# A small binder for the ribonuclease P protein

A leucine stood at the middle of the site we will look at, on a target helix next to a phenylalanine. The target was the ribonuclease P protein component from Methylocystaceae, and the binder was a 69-residue miniprotein. All the structures and binding effects here were computed, and would need experiments to confirm them.

Target sequence: MSENIPTETRKTKPRRLRKRREFLRAAKSGLSRGARAFKLQAAAREGEDSEAPRFGFTVTKKVAGAVGRNRIRRRLREALRLCGASGLPGYDYVFVARPEALTAPFLELTAQIADGLTKLRPGDKTRRHHRNSKDRPQAS

Starting binder: QSDKYRYELRFFEKNGKLYARLLRIDKKTGKVVGQTSYKLYMKKENITEEIKRMIIEYLKDRLEELDAQ

Structure prediction before any mutation:
Amino acid sequence: MSENIPTETRKTKPRRLRKRREFLRAAKSGLSRGARAFKLQAAAREGEDSEAPRFGFTVTKKVAGAVGRNRIRRRLREALRLCGASGLPGYDYVFVARPEALTAPFLELTAQIADGLTKLRPGDKTRRHHRNSKDRPQAS
Amino acid sequence: QSDKYRYELRFFEKNGKLYARLLRIDKKTGKVVGQTSYKLYMKKENITEEIKRMIIEYLKDRLEELDAQ
Repeated sequence: MSENIPTETRKTKPRRLRKRREFLRAAKSGLSRGARAFKLQAAAREGEDSEAPRFGFTVTKKVAGAVGRNRIRRRLREALRLCGASGLPGYDYVFVARPEALTAPFLELTAQIADGLTKLRPGDKTRRHHRNSKDRPQAS
Repeated sequence: QSDKYRYELRFFEKNGKLYARLLRIDKKTGKVVGQTSYKLYMKKENITEEIKRMIIEYLKDRLEELDAQ
């Protein structure tokens, strides 16, 4: 493993998505945000391994040849690891690369990832759709 | 592109945010003759020597762009 890095003893590396179904759910969620080097998509998980966020990377053949695609994945993974921000517990995230992910300075990738993860919020879903009344049931 | 300059990378925090600053120093006079700063989106403890080299290269490029103006 790589970790001679003393990161606050978190689980070390971000967990990754691998199954196509997980990527498709993020793409269909409607929760996304554009950046120069990628589009960031997110979706809530149904629950069990619901604590740590997970991350996936989509790099299509339209973006680069095979070597370039591998380089983009590596650059985005490393930038994500370093960027100082994290995703929300219980969420899956997908970075859909644009061609700029190959050429952007690495520091700009970290900035864009941090910005995306910080600003892409689904809002507060723990609605108590209630209630000013104390003796009436209220929906959240 | 000569060896008349040396470069020094410094880190500082401002309002809880981490920044890198690159100083270009004239070797003969010891004076700072150029500088530029950049906000870092990473924790300082995660900055390895490889990342420092990357930061230096990035900031040198930006400083040279300023000189060309």

That leucine was the target's L107, and the binder's Y38, L40, I55 and Y58 gathered around it. Nearby, the binder's I51 lay against the target's L82. Each round began from the best design so far, which I will call the parent.

## The binder's helix and the loop before it

Round 1 made the change M54L, at a binder helix residue that rested on the target's F106. With this change engineered in, the target was predicted to find the binder a far looser partner. No reliable pose emerged, and the parent stayed. Perhaps branched leucine could not reach the ring as the longer, more flexible methionine did.

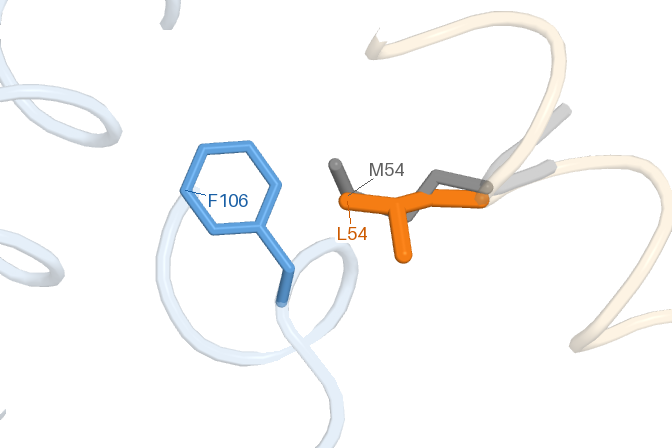
M54L laid onto the parent's pose near target F106, with the old side chain gray, the new one orange and target residues blue. Throughout, dashed lines are the polar contacts of just the one model drawn; the discussion ignores those that don't recur across predictions.

Round 2 tried Y41M+M42E in the binder's loop. Y41 lay across the target's T110, A111 and A114, while M42 only grazed L82, C83, G84, L107 and T110. The modeled complex suggested that the pair greatly loosened binding, leaving no dependable pose. Losing a broad ring could have done that, as could putting a charge beside nonpolar residues.

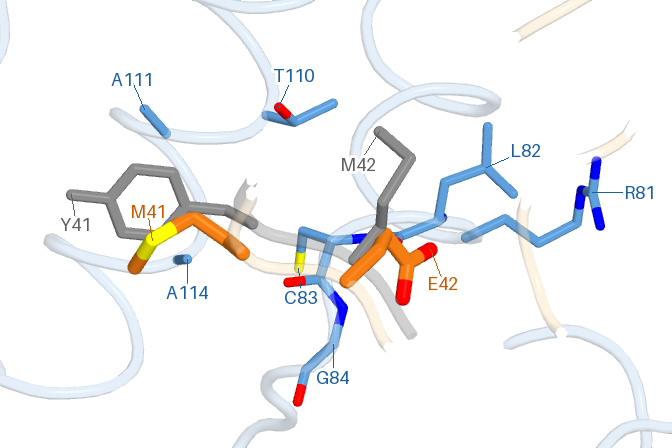
Y41M+M42E laid onto the parent's pose, with target L82, G84, T110, A111 and A114.

Round 3 brought E45D+I55L. The binder's E45 had no lasting contact, but I55 sat against the target's L107. Judged against the parent, the variant's predicted hold was much looser, and it could not be placed with confidence. I would suspect I55L, since moving a branch can spoil a close fit, but the changes were not separated.

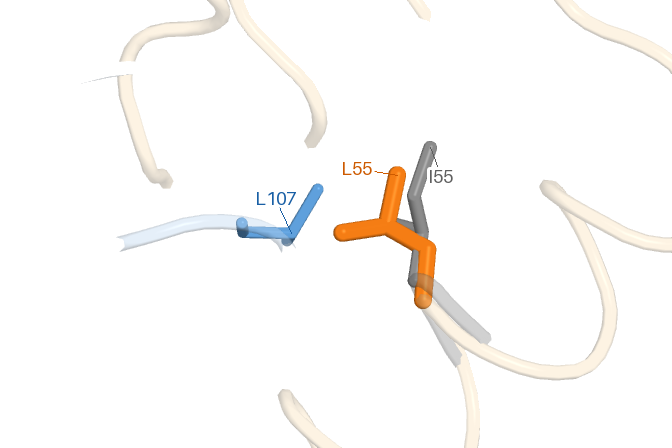
I55L laid onto the parent's pose beside target L107.

Round 4 changed that grazing loop methionine alone, with M42I. What it produced, in the prediction, was tighter binding, and the variant became the parent. I42 settled against the target's L82 and T110. The binder's Y41 and K43 gained backbone-to-backbone hydrogen bonds with the target's G84 and L82, respectively, and K43 also leaned on G84. Isoleucine branches close to the backbone, so it may have steadied the loop while filling a nonpolar space.

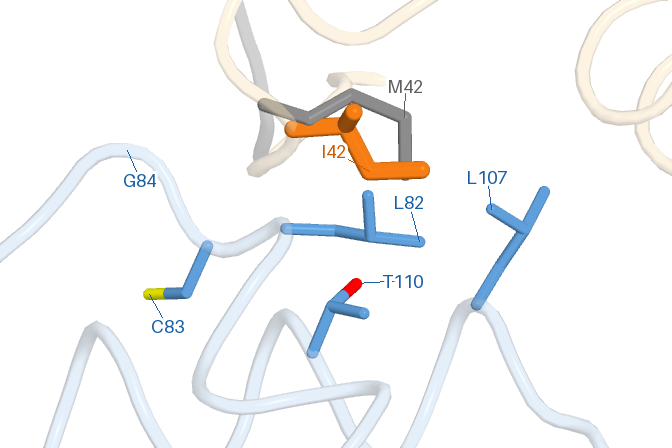
M42I among target L82, C83, G84, L107 and T110.

## Around the target's P105 to E108, and the binder's margins

Round 5 tested Y58V. This binder tyrosine covered the target's P105, L107 and E108, and hydrogen-bonded to E108. With the change applied, binding was predicted to drop sharply, and no convincing pose remained. Valine is much smaller and has no hydroxyl, and this parent apparently could not make up the loss.

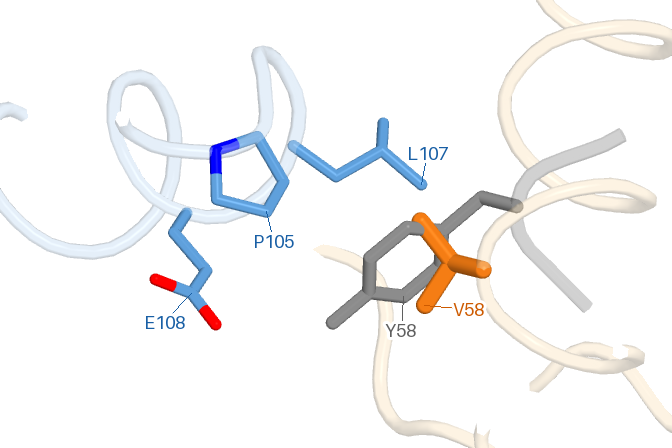
Y58V beside target P105, L107 and E108.

Round 6 combined E13D+T36V+Y58V. The binder's E13 and T36 sat on strands without steady target contact, while Y58 held P105, L107 and E108 as before. The target was predicted to find this a much looser partner, with no trustworthy pose. Y58V had done as much alone, so we learned little about its companions.

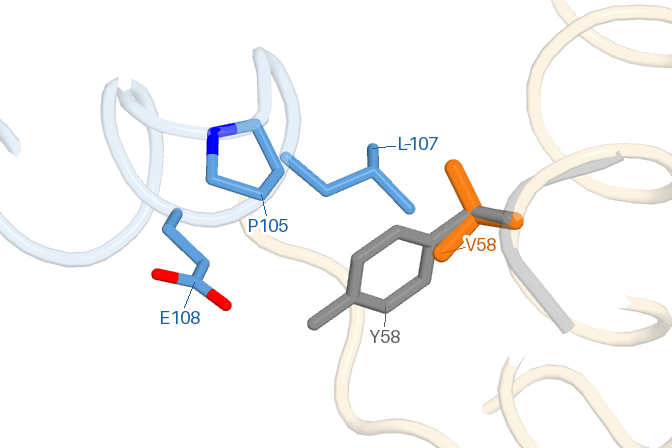
Y58V laid onto the parent's pose, with target P105, L107 and E108.

Round 7 paired T36V+E45S, at binder strand and loop positions that made no sustained contact with the target. The modeled complex suggested that the pair tightened binding, and both changes were carried forward. Neither new residue engaged the target steadily, so contacts did not explain the gain. Valine generally suits strands, which might have helped the fold, but neither change could be credited alone.

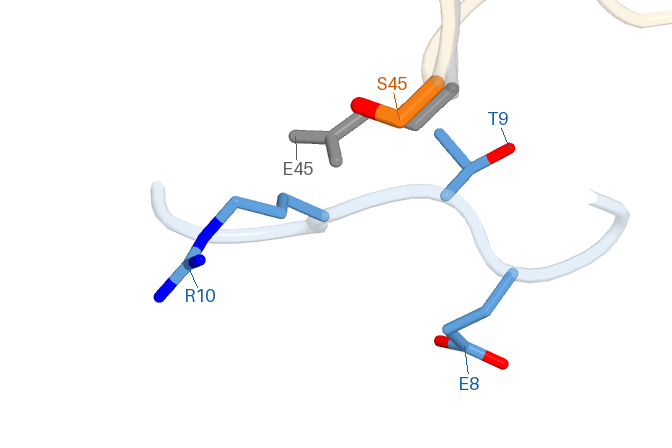
E45S with the old binder laid onto the new pose, and target E8, T9 and R10.

Round 8 returned to the helix with M54R+Y58V. The binder's M54 now touched the target's F106 and L107, and Y58 still lay on P105, L107 and E108, with its hydrogen bond. Against the parent, the variant's computed hold was far looser, and its pose was uncertain. In this setting, arginine evidently did not compensate for the missing ring.

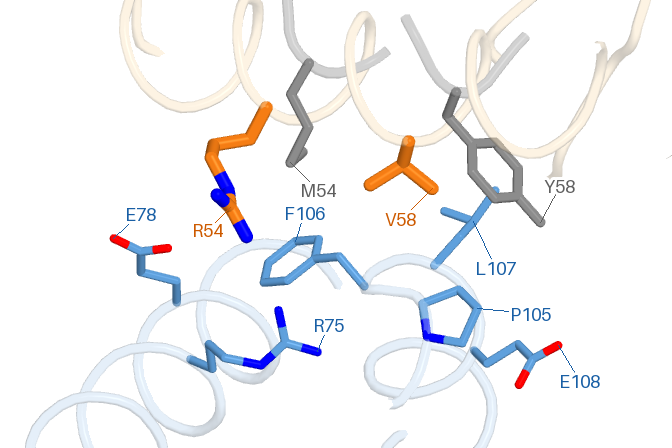
M54R+Y58V with target R75, E78 and P105 through E108.

## The loop facing the target's L82 and A111

Round 9 introduced Y41M+N46D. The binder's Y41 covered the target's T110, A111 and A114 and bonded through its backbone to G84. N46 rested on the target's L82 and hydrogen-bonded to its backbone. What the pair produced was much weaker predicted binding, without a settled pose. Either change could have been responsible: methionine lacks the flat ring, and aspartate cannot donate a side-chain hydrogen bond as asparagine can.

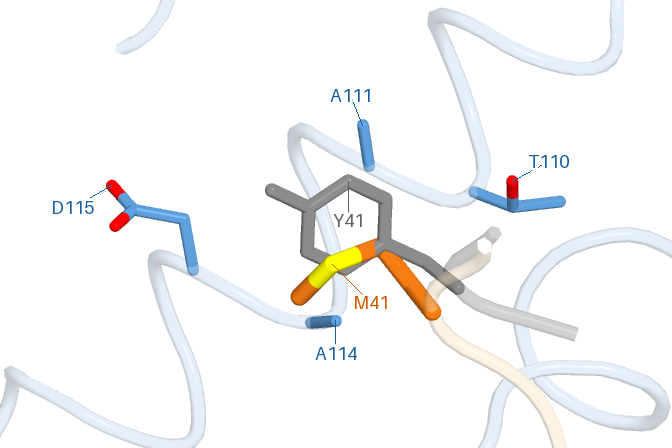
Y41M laid onto the parent's pose, with target T110, A111, A114 and D115.

Round 10 took the same tyrosine, lying on the target's T110, A111 and A114, and made Y41L alone. Binding was predicted to fall steeply, and again no pose was reliable. Here we could attribute the loss to one position. Alanines leave a shallow surface on a helix, and a broad ring probably covered it better than leucine could.

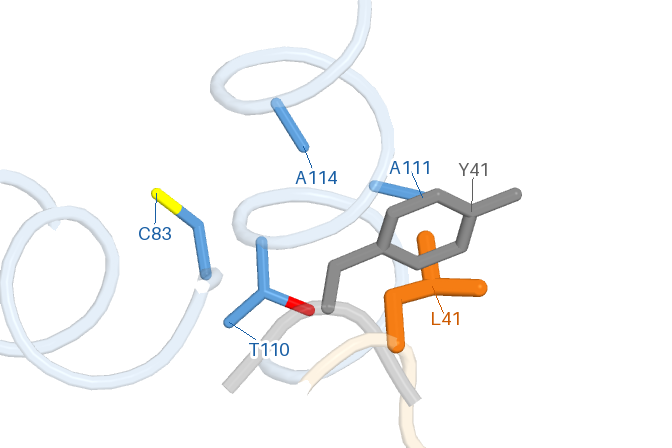
Y41L with target C83, T110, A111 and A114.

Round 11 made K44Y+T48S, at binder loop positions with no persistent target contact. The target was predicted to find this variant a far looser partner. The pose shifted, although neither new residue made steady contact. Contacts therefore offered no explanation, and an altered loop shape was only a possibility.

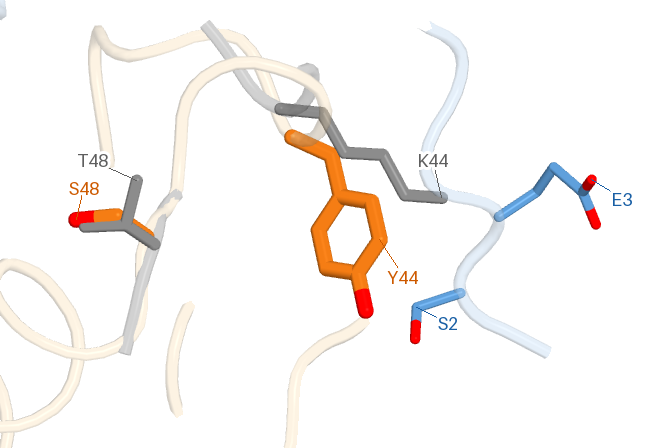
K44Y+T48S with the old binder laid onto the new pose, and target S2 and E3.

## The helix face and the binder's outer positions

Round 12 tried Y58V on the current parent, again replacing the ring that met the target's P105, L107 and E108. The modeled complex suggested greatly loosened binding, with no credible pose. The T36V and E45S already in place apparently had not made the tyrosine dispensable.

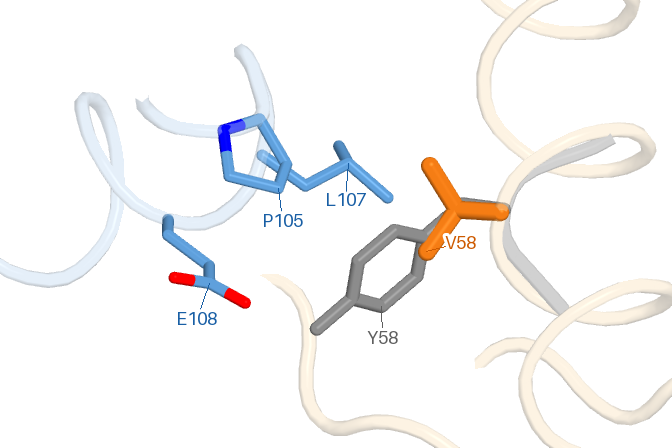
Y58V laid onto the parent's pose next to target P105, L107 and E108.

Round 13 joined K44P+M54R+Y58V. The binder's K44 had no steady contact, M54 touched the target's F106 and L107, and Y58 held P105, L107 and E108. Judged against the parent, the variant's predicted hold was firmer, and it became the new parent.

The pose shifted. R54 formed a salt bridge with the target's E78 while lying against F106, and V58 nestled against P105, F106 and L107. The binder's I51 regained contact with L82, while Y41 lost its backbone bond to G84.

Now recall round 8, which had the same parent and the same helix changes. The only difference was P44, which itself made no steady contact. Proline restricts the backbone, so it may have set the loop in a shape that let arginine and valine fit. K44P was never tried alone, and the gain belonged to the combination.

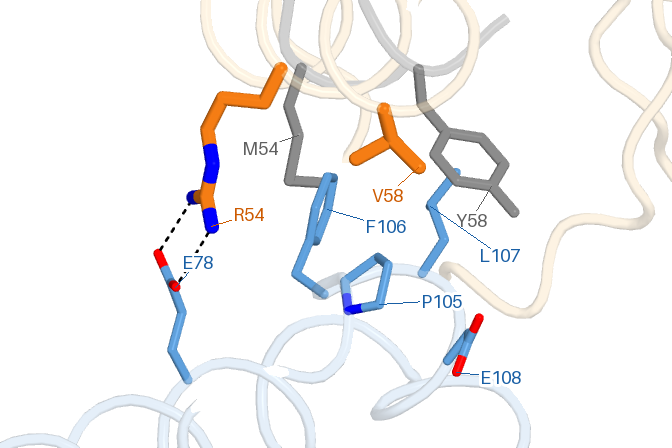
M54R+Y58V with target E78 and P105 through E108.

Round 14 made E64D, farther along the binder's helix, where the glutamate had no regular target contact. What it produced was essentially unaltered predicted binding, so the parent stayed. Aspartate also stayed clear of the target, and shortening an acid there probably mattered little.

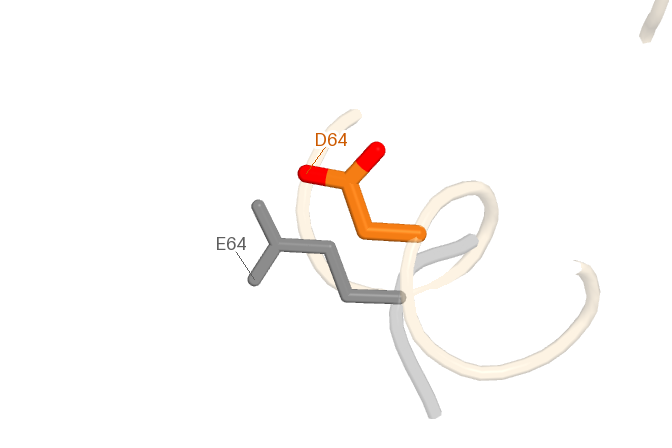
E64D, with no target residue close enough to draw.

Round 15 tested E13D alone, at a binder strand position off the interface. With this change applied, predicted binding stayed about flat, and it was not kept. D13 preserved the charge and found no steady contact, which likely explained the indifference.

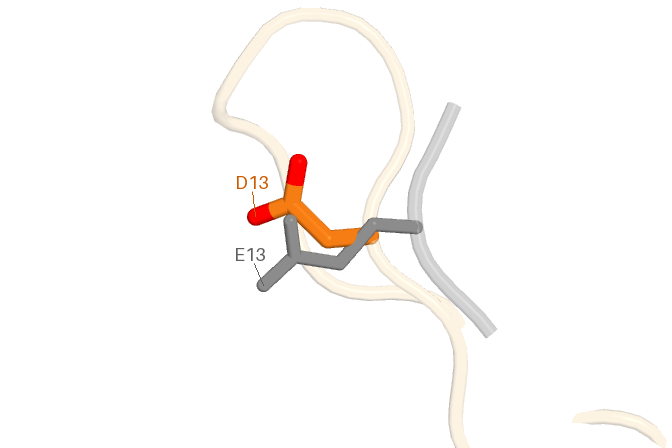
E13D, with no target residue near enough to show.

Round 16 made R54P, replacing the binder arginine that paired with the target's E78 and rested on F106. The target was predicted to find this a much looser partner, and no clear pose emerged. Proline removed the charge and the reach, and, lacking a backbone NH, probably disrupted the helix too.

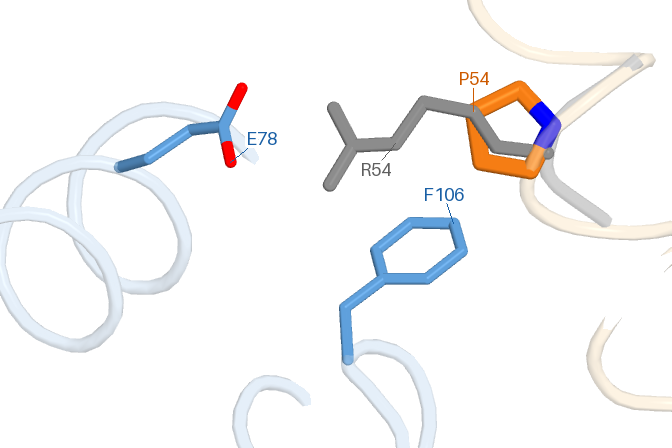
R54P laid onto the parent's pose, with target E78 and F106.

## The side chains around the target's L107

Round 17 combined Y38F+L40Q, at binder strand and loop residues that both pressed against the target's L107. The modeled complex suggested that binding loosened greatly, and the pose was unreliable. A polar glutamine against leucine seemed the likelier cause, though the lost tyrosine hydroxyl could also have mattered.

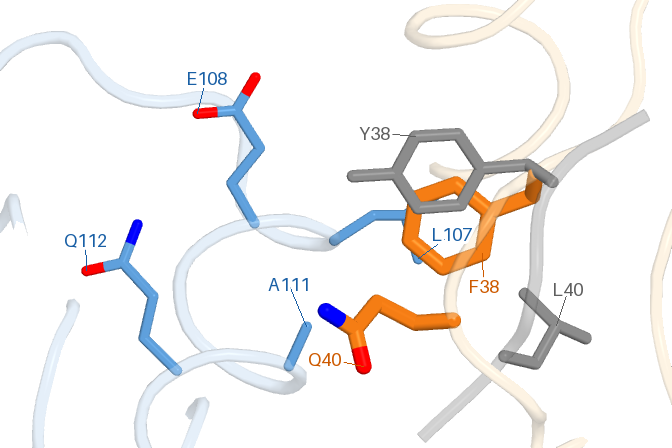
Y38F+L40Q laid onto the parent's pose, with target L107, E108, A111 and Q112.

Round 18 tried I55S, at the binder helix residue that also met the target's L107. Against the parent, the variant's predicted hold was far looser, with no dependable pose. Small, polar serine probably left a gap where isoleucine had supplied a fitted nonpolar surface.

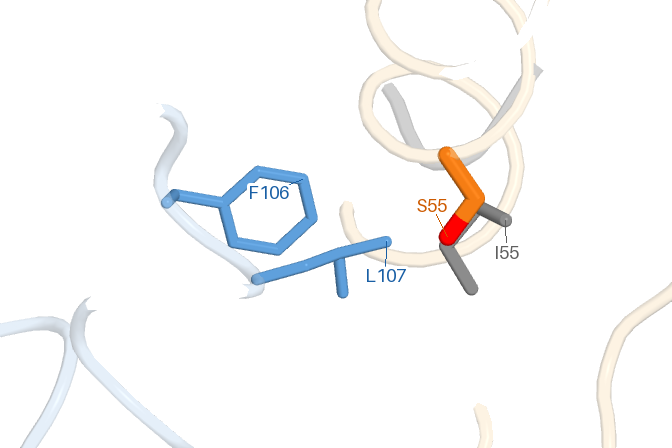
I55S laid onto the parent's pose near target F106 and L107.

## What this target wants

The best design came from round 13 and carried T36V+M42I+K44P+E45S+M54R+Y58V. It was predicted to bind far better than the start, with a confidently modeled interface.

Final binder: QSDKYRYELRFFEKNGKLYARLLRIDKKTGKVVGQVSYKLYIKPSNITEEIKRRIIEVLKDRLEELDAQ

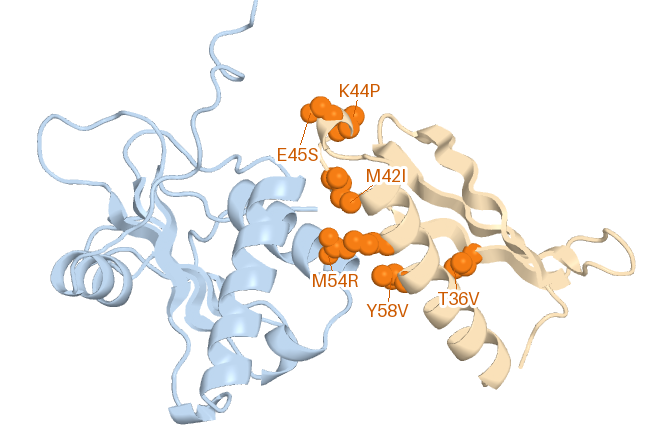
The final complex, with the target pale blue, the binder pale orange and side chains that differ from the start as orange spheres.

The predictions favored nonpolar cover around the target's L107, supplied by the binder's Y38, L40, I55 and V58. They favored a broad ring at binder position 41, over the target's T110, A111 and A114, and isoleucine at 42, finally lying against L82 and F106. The binder's I51 added packing at L82, while K43 hydrogen-bonded to the target's backbone at L82, and N46 to the backbone at R81 and L82.

At binder position 54, they favored a long side chain reaching the target's F106, with arginine also pairing with E78. Arginine there and valine at 58 were favored only together with proline at 44. Without that combination, tyrosine was the better choice at 58.

The predictions argued against polar replacements facing the target's L107, against giving up the binder's Y41, and against leucine or proline at 54. Shortening the acids at binder positions 13 and 64 made little difference. Changes at noncontacting loop positions, however, accompanied both predicted gains and losses, so those positions are best judged together with the interface beside them.